Mutating a minibinder against a putative plasmid stabilization protein

The target is a putative plasmid stabilization protein from Pseudomonadaceae.

Target sequence: MPQYRISNAARVDIVDILRLSQTQFGDQARQRYQALILAALQALADTPYRIGSHERGEVAPGLRSYHLSYSRQQAKHPHGTVKSPRHVVFYRVANDEVIEVVRLLHDAMDVQLHLADD

Starting binder sequence: MVERHVREIARAYRRFRRENPDASDREVRRGLRGPQFGAILEAKSEEEADEIQRRLHEEVERLLRESRQ

A model of the two together, with the target as the first chain:
């Protein structure tokens, strides 16, 4: 059974991302991006060290990153797929193999500045 | 309100079962992840989001246990 927990910071990140998508591109774009994010979290819960996952110990102990583009083809949605995902999931694998989602940040962001906020 | 989300996930479960009568527990859990995720995103605070996540997980597992009885 896939298990993940979303931190408050990550939840706020997701809400902000989806609000921007809806504002800029409409409801269908928001729905596609929401489905993509969900597909990525489920994939990480199933296979925490999957292709596309990278150690980011230089940023914080135990941290891993996973760019949403790696789940693009697995995100099944009636309105199509997201063509150019721009966000990265930052997460840890807990001792009980639960995925702890720490942040979702744009791939252009300086991760050390944004992840130091704790 | 968390109780609204609990009722809505139970309705989503019943609809999923009607449309997929032979679905495995794994298929049911996967089919309900979207509604659960959407509910978490409606939270107004960290405390509410945590409660929604916990309560919906428990409700889905409860419904799955009942179907095996």
């Amino acid at each position: 059974m896939p298990q993940y927990r979303i931190s408050n910071a990550a939840r706020v990140d997701i809400v902000d991302i989806l609000r921007l998508s809806q504002t800029q591109f409409g409801d269908q774009a928001r729905q596609r991006y929401q489905a993509l994010i969900l597909a990525a979290l489920q994939a990480l819960a199933d296979t925490p060290y999957r292709i596309g996952s990278h150690e980011r110990g230089e940023v914080a102990p135990g941290l891993r990153s996973y760019h949403l583009s790696y789940s693009r083809q697995q995100a099944k949605h009636p309105h199509g797929t997201v063509k150019s995902p721009r966000h990265v999931v930052f997460y840890r694998v807990a001792n009980d193999e639960v995925i702890e989602v720490v942040r979702l940040l744009h791939d252009a962001m300086d991760v050390q500045l944004h992840l130091a906020d704790d | 309100m968390v109780e609204r989300h609990v009722r809505e996930i139970a309705r989503a479960y019943r609809r999923f079962r009607r449309e997929n009568p032979d679905a495995s527990d794994r298929e049911v859990r996967r089919g309900l992840r979207g509604p659960q995720f959407g509910a978490i995103l409606e939270a107004k605070s960290e405390e509410e989001a945590d409660e929604i996540q916990r309560r919906l997980h428990e409700e889905v597992e409860r419904l799955l246990r009942e179907s095996r009885q």

All structures and binding effects here are computed rather than measured, so they may be mistaken.

Binder R33, in helix 2, rests against target Q42. Imagine a design that differs from the start only by R33H. How would its predicted affinity compare?

Prediction: Higher affinity, and this design becomes the current lead. H33 keeps the contact with target Q42 and also meets target Y4. Elsewhere, binder I40 now touches target R11, and binder Q53 hydrogen bonds to the backbone of target I6. The compact ring may fit beside the tyrosine better than arginine does, letting the neighboring binder residues settle in.

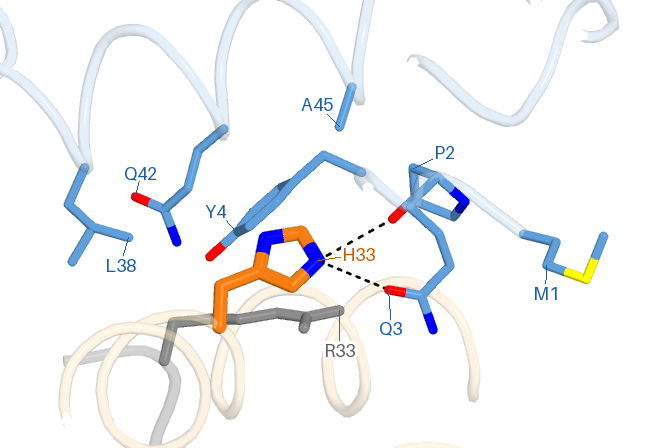
Binder mutation R33H, with the old side chain in gray, the new one in orange, and target residues including Q3, Y4 and Q42 in blue. In every panel, a dashed line is a polar contact in that particular model; the discussion ignores those that don't recur across predictions.

Binder A43, in a loop, touches target R11 and hydrogen bonds to it through its own backbone. Does A43S give better predicted affinity than the current lead has?

Prediction: No, about equal affinity, so A43 stays. Serine keeps the backbone bond and adds a side-chain hydrogen bond to target R11. That bond may only just repay the cost of taking both groups away from water.

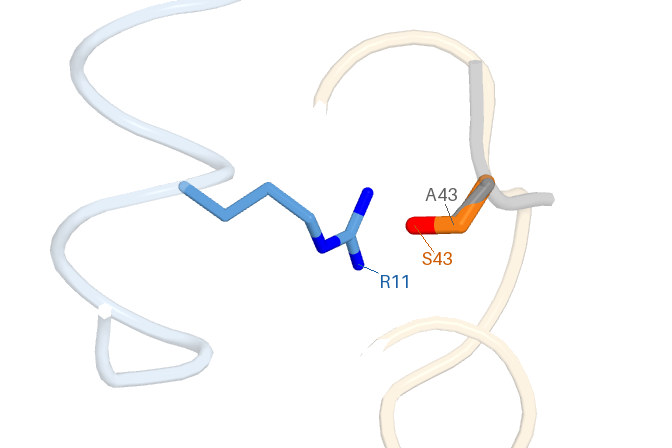
Binder mutation A43S beside target R11.

Binder E46, in helix 3, lies against target N8. Is the computed effect of E46L on affinity enhancing, neutral or detrimental?

Prediction: Strongly detrimental, and E46 is retained. The binder can no longer be placed reliably on the target, so there are no new contacts to explain the loss. One possibility is that a branched, oily side chain fits poorly beside the polar asparagine.

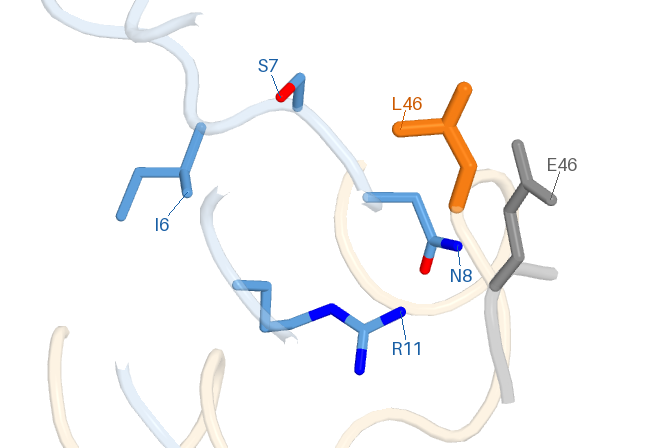
Binder mutation E46L with target I6, S7, N8 and R11.

Binder R29, in helix 2, only grazes target M1. Is modelled binding lower or higher after R29Y?

Prediction: Lower, so R29 stays. The tyrosine lies against target M1 and hydrogen bonds to its backbone, gains that do not explain the decline. Chain ends are often mobile, so a hold on this one may be worth little.

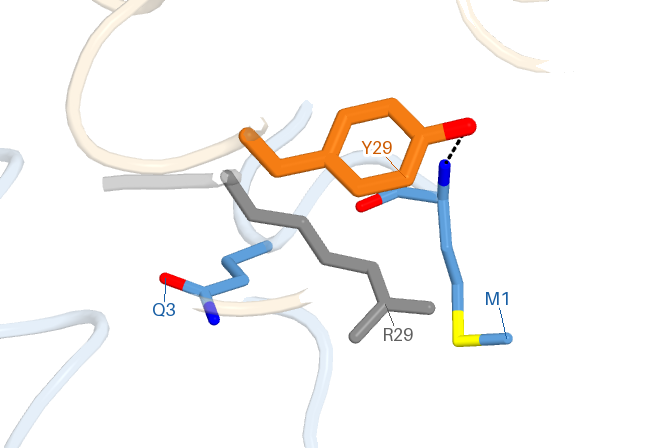
Binder mutation R29Y near target M1 and Q3.

Binder Q53, in helix 3, touches target I6 and hydrogen bonds to its backbone. Would swapping the current lead for the Q53R design be expected to improve binding?

Prediction: No, a setback, and the mutation is dropped. Arginine finds no lasting contact with the target. Glutamine's amide can both donate and accept hydrogen bonds, and it probably has a reach that suits this stretch of backbone better than the longer, charged arginine does.

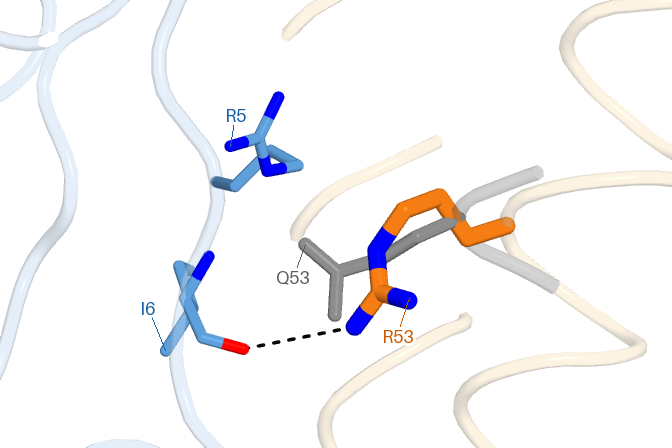
Binder mutation Q53R with target R5 and I6.

Binder F37, in helix 2, sits among target I6, I14, Q34, I37, L38 and L41. Imagine a design that differs from the current lead only by F37D. How would its predicted affinity compare?

Prediction: Much lower affinity, so F37 stays. No dependable bound arrangement emerges. This part of the target is mostly hydrophobic, and aspartate likely leaves it unfilled while bringing in a charge that is costly to bury.

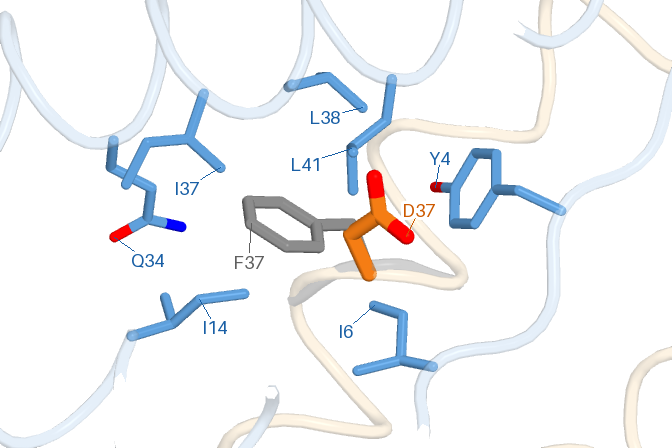
Binder mutation F37D, laid onto the earlier design's pose, among target I6, I14, Q34, I37, L38 and L41.

Binder G38, in helix 2, makes only faint contact with target Q34. Does G38Q give better predicted affinity than the current lead has?

Prediction: Yes, better affinity, and G38Q joins R33H in the current lead. The new glutamine hydrogen bonds to target Q34, a partner that glycine has no side chain to reach. Replacing flexible glycine may also steady the helix.

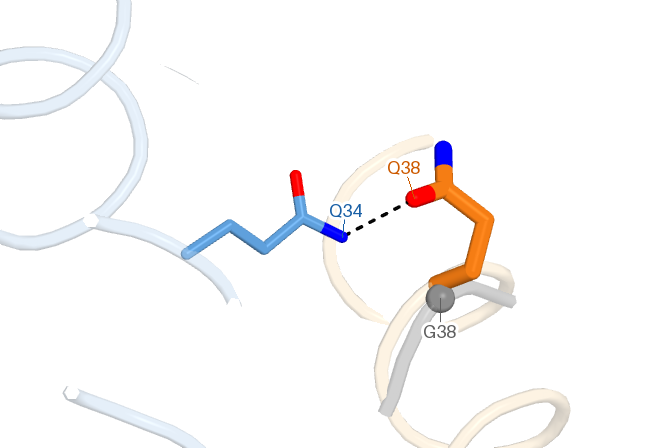
Binder mutation G38Q beside target Q34.

In the current lead, binder F37 nestles against target I6, I14, Q34, I37 and L38. Is the computed effect of F37W on affinity enhancing, neutral or detrimental?

Prediction: Strongly detrimental, and F37 is kept. The binder's position on the target becomes uncertain. Tryptophan is still aromatic, but its double ring is probably too large. Taken with F37D, this suggests that the pocket selects for size and shape as well as hydrophobicity.

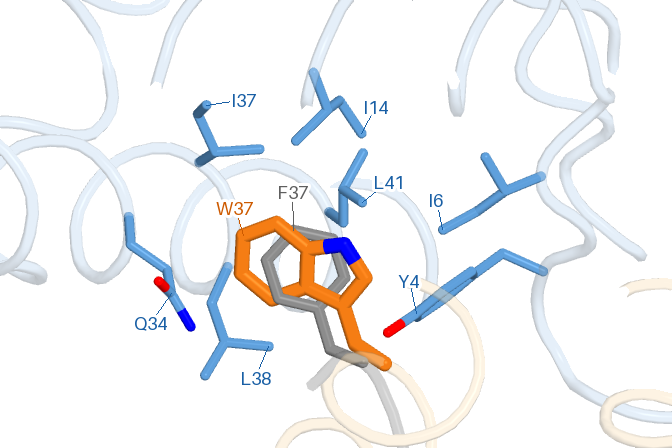
Binder mutation F37W among target I6, I14, Q34, I37 and L38.

In helix 2, binder R30 forms a salt bridge with target D46, touches target Q42 and hydrogen bonds to that glutamine through its own backbone. Farther along, binder L41 leans on target I14 and Q34. Is modelled binding lower or higher after R30G and L41Y together?

Prediction: Far lower, and neither mutation is kept. The modelled complex is too uncertain to read contacts from. Glycine cannot make the salt bridge and may loosen the helix, while tyrosine may crowd the space that leucine fills. Either or both could be responsible.

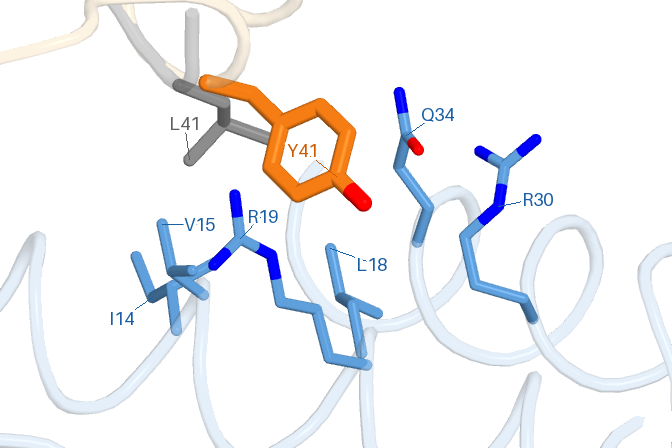
Binder mutation L41Y with target I14, V15, L18 and Q34.

Binder E46 still lies against target N8. Would swapping the current lead for the E46A design be expected to improve binding?

Prediction: No, a lateral change, so E46 stays. Alanine also touches target N8, and binder Q53 picks up a contact with target R5. The glutamate's charge seems dispensable, which suggests that the trouble with E46L comes from leucine's bulk or oiliness.

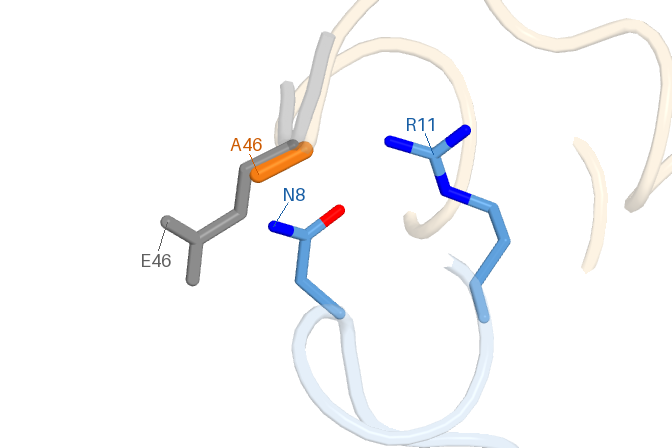
Binder mutation E46A near target N8 and R11.

Binder A43 touches target R11 and holds it with a backbone hydrogen bond, while binder Q53 bonds to the backbone of target I6. Imagine a design that differs from the current lead only by A43Y and Q53Y. How would its predicted affinity compare?

Prediction: Much lower affinity, and both mutations are dropped. The design has no well-defined placement on the target. Large rings could disrupt either hydrogen bond, by crowding the loop or by replacing the amide, but their effects cannot be separated here.

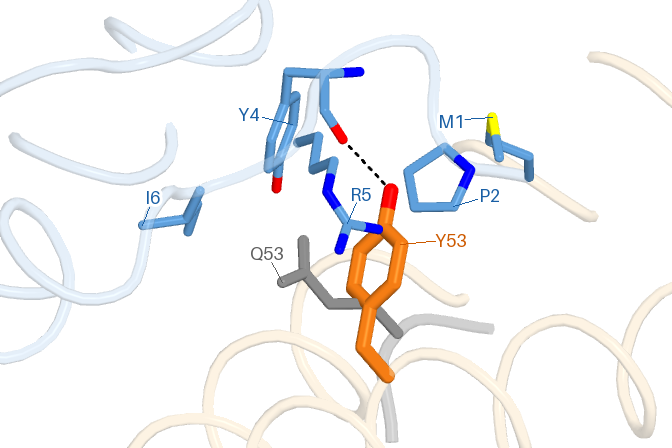
Binder mutation Q53Y with target M1, P2, Y4, R5 and I6.

Binder R26, in helix 2, forms a salt bridge with target D46, and binder L41 contacts target I14 and Q34. Do R26E and L41E together give better predicted affinity than the current lead has?

Prediction: No, far poorer affinity, and the current lead stands. No trustworthy complex is found. Binder E26 would likely repel target D46, and binder E41 would put a charge against hydrophobic target I14. How much each contributes is unknown.

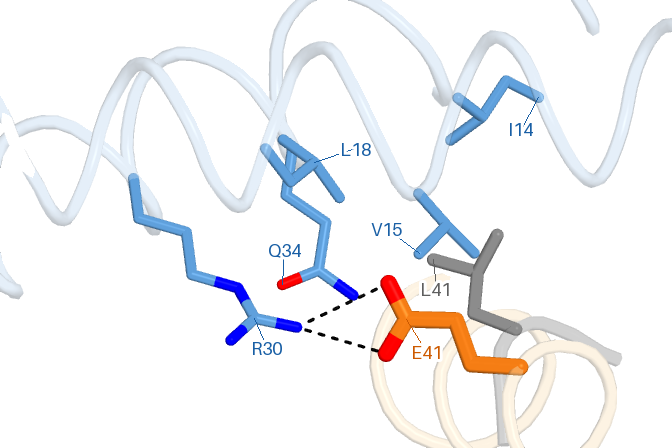
Binder mutation L41E with target I14, V15, L18 and Q34.

Binder I40, in helix 2, touches target I6 and R11, while binder E51, in helix 3, has no consistent partner on the target. Is the computed effect of I40V with E51A on affinity enhancing, neutral or detrimental?

Prediction: Enhancing, and both mutations enter the current lead. V40 keeps the contact with target R11 but gives up target I6, and binder A51 remains without a partner. The contacts do not explain the gain. Valine might relieve crowding, or alanine might favor the helix, but neither can be credited alone.

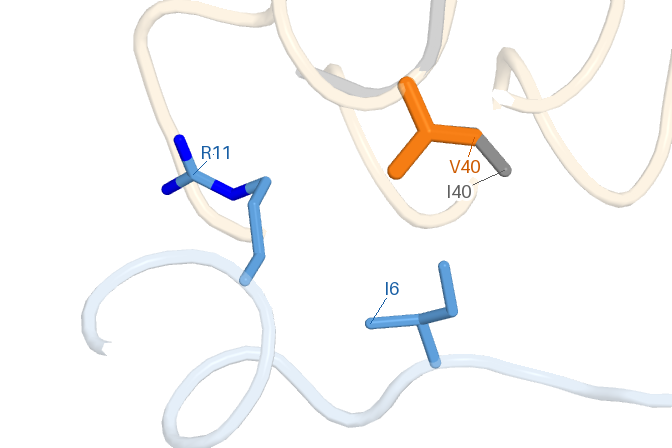
Binder mutation I40V with target I6 and R11.

Binder V40 now rests against target R11. Is modelled binding lower or higher after V40A?

Prediction: Far lower, so V40 stays. Alanine scarcely reaches target R11. Binder L41 also loses its contact with target Q34, and binder H57, in helix 3, loses target P2. The position seems to need more bulk than a methyl group to keep the wider interface seated.

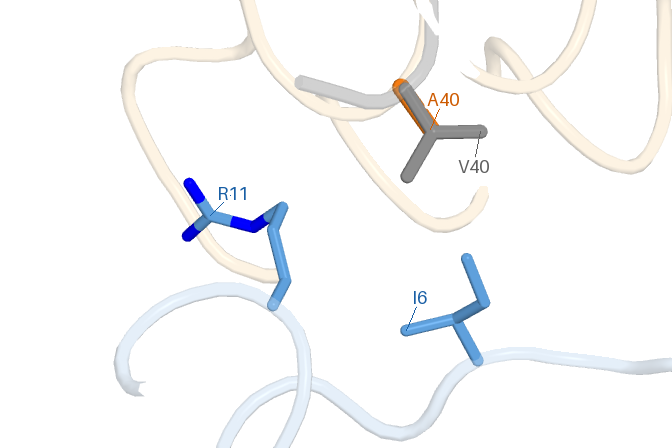
Binder mutation V40A with target I6 and R11.

Binder L41 lies against target I14 and Q34. Would swapping the current lead for the L41Q design be expected to improve binding?

Prediction: No, a large setback, and the leucine is kept. Glutamine still touches target I14 but loses target Q34, and binder V40 comes away from target R11. Binder H57 trades its contact and backbone hydrogen bond with target M1 for a hydrogen bond to target Q3. A polar amide probably covers this largely hydrophobic patch poorly, allowing the binder to shift.

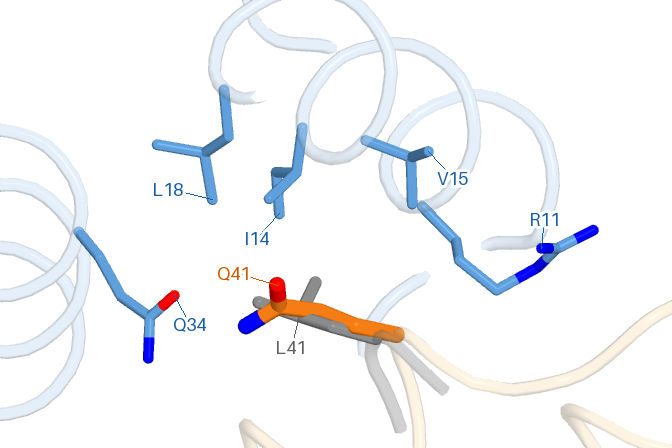
Binder mutation L41Q with target R11, I14, V15, L18 and Q34.

Binder A49, in helix 3, touches target R11, and binder L41 still meets target I14 and Q34. Imagine a design that differs from the current lead only by L41I and A49Y. How would its predicted affinity compare?

Prediction: Much lower affinity, and neither mutation is kept. Binder I41 retains target Q34 but loses target I14. Binder Y49 spreads across target I6, N8 and R11 and hydrogen bonds to the I6 backbone. Meanwhile binder Q53 loses both its bond and its contact with target I6, and binder H57 loses its bond to the backbone of target M1. The tyrosine may displace the glutamine, and isoleucine's earlier branching may spoil leucine's fit, though neither effect is isolated.

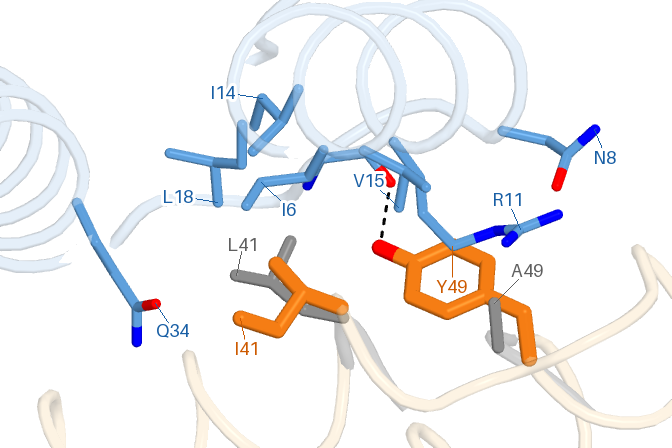
Binder mutations L41I and A49Y with target I6, N8, R11, I14 and Q34.

In the loop, binder A43 continues to touch target R11 and bond to it through the backbone. Does A43P give better predicted affinity than the current lead has?

Prediction: No, far poorer affinity, so A43 stays. The binder settles into no convincing position on the target. Since serine is tolerated here, the likely problem is proline's ring, which restricts the backbone and may turn the loop away from target R11.

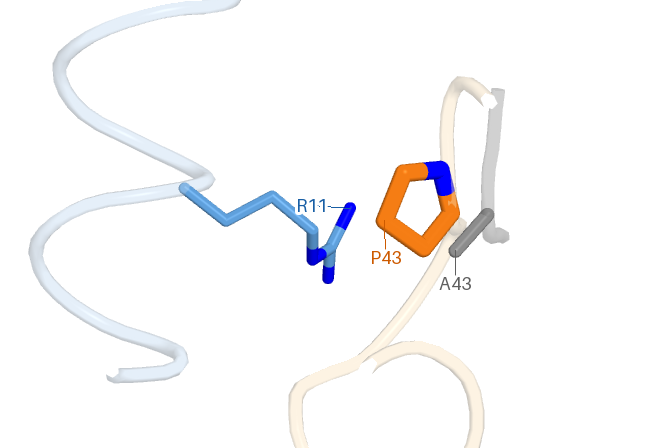
Binder mutation A43P, laid onto the earlier design's pose, beside target R11.

The best design overall carries R33H, G38Q, I40V and E51A. It is predicted to bind far better than the start, and its interface is modelled with confidence.

Final binder sequence: MVERHVREIARAYRRFRRENPDASDREVRRGLHGPQFQAVLEAKSEEEADAIQRRLHEEVERLLRESRQ

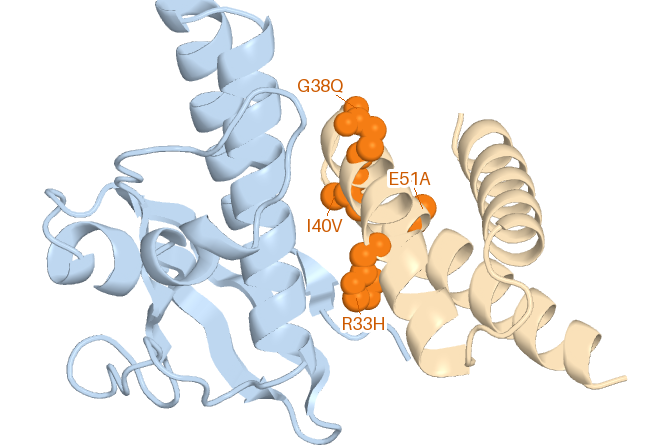
The whole final complex, with the target in pale blue, the binder in pale orange, and the side chains that differ from the start as orange spheres.

Against this target, the predictions favor a closely fitted hydrophobic center on binder helix 2. Phenylalanine at 37 fills the pocket lined by target I6, I14, I37, L38 and L41, leucine at binder position 41 covers target I14 and Q34, and valine at 40 meets target R11. Around that center, they favor histidine at 33, which in the final model touches target Y4 and hydrogen bonds to target Q3 and Q42, and glutamine at 38 to reach target Q34.

The favored design also keeps a small residue at binder position 43, with its backbone bonded to target R11, and uses binder Q53 and H57 to hold the target backbone at I6 and M1. Binder R26 and R30 pair with target D46, although neither is tested alone.

The predictions argue against aspartate or tryptophan at binder position 37, alanine at 40, a polar replacement at 41, proline at 43, leucine at 46 and arginine at 53. They also give no reason to chase contacts for their own sake, since the designs with tyrosine at 29 or 49 make new ones and still fare worse.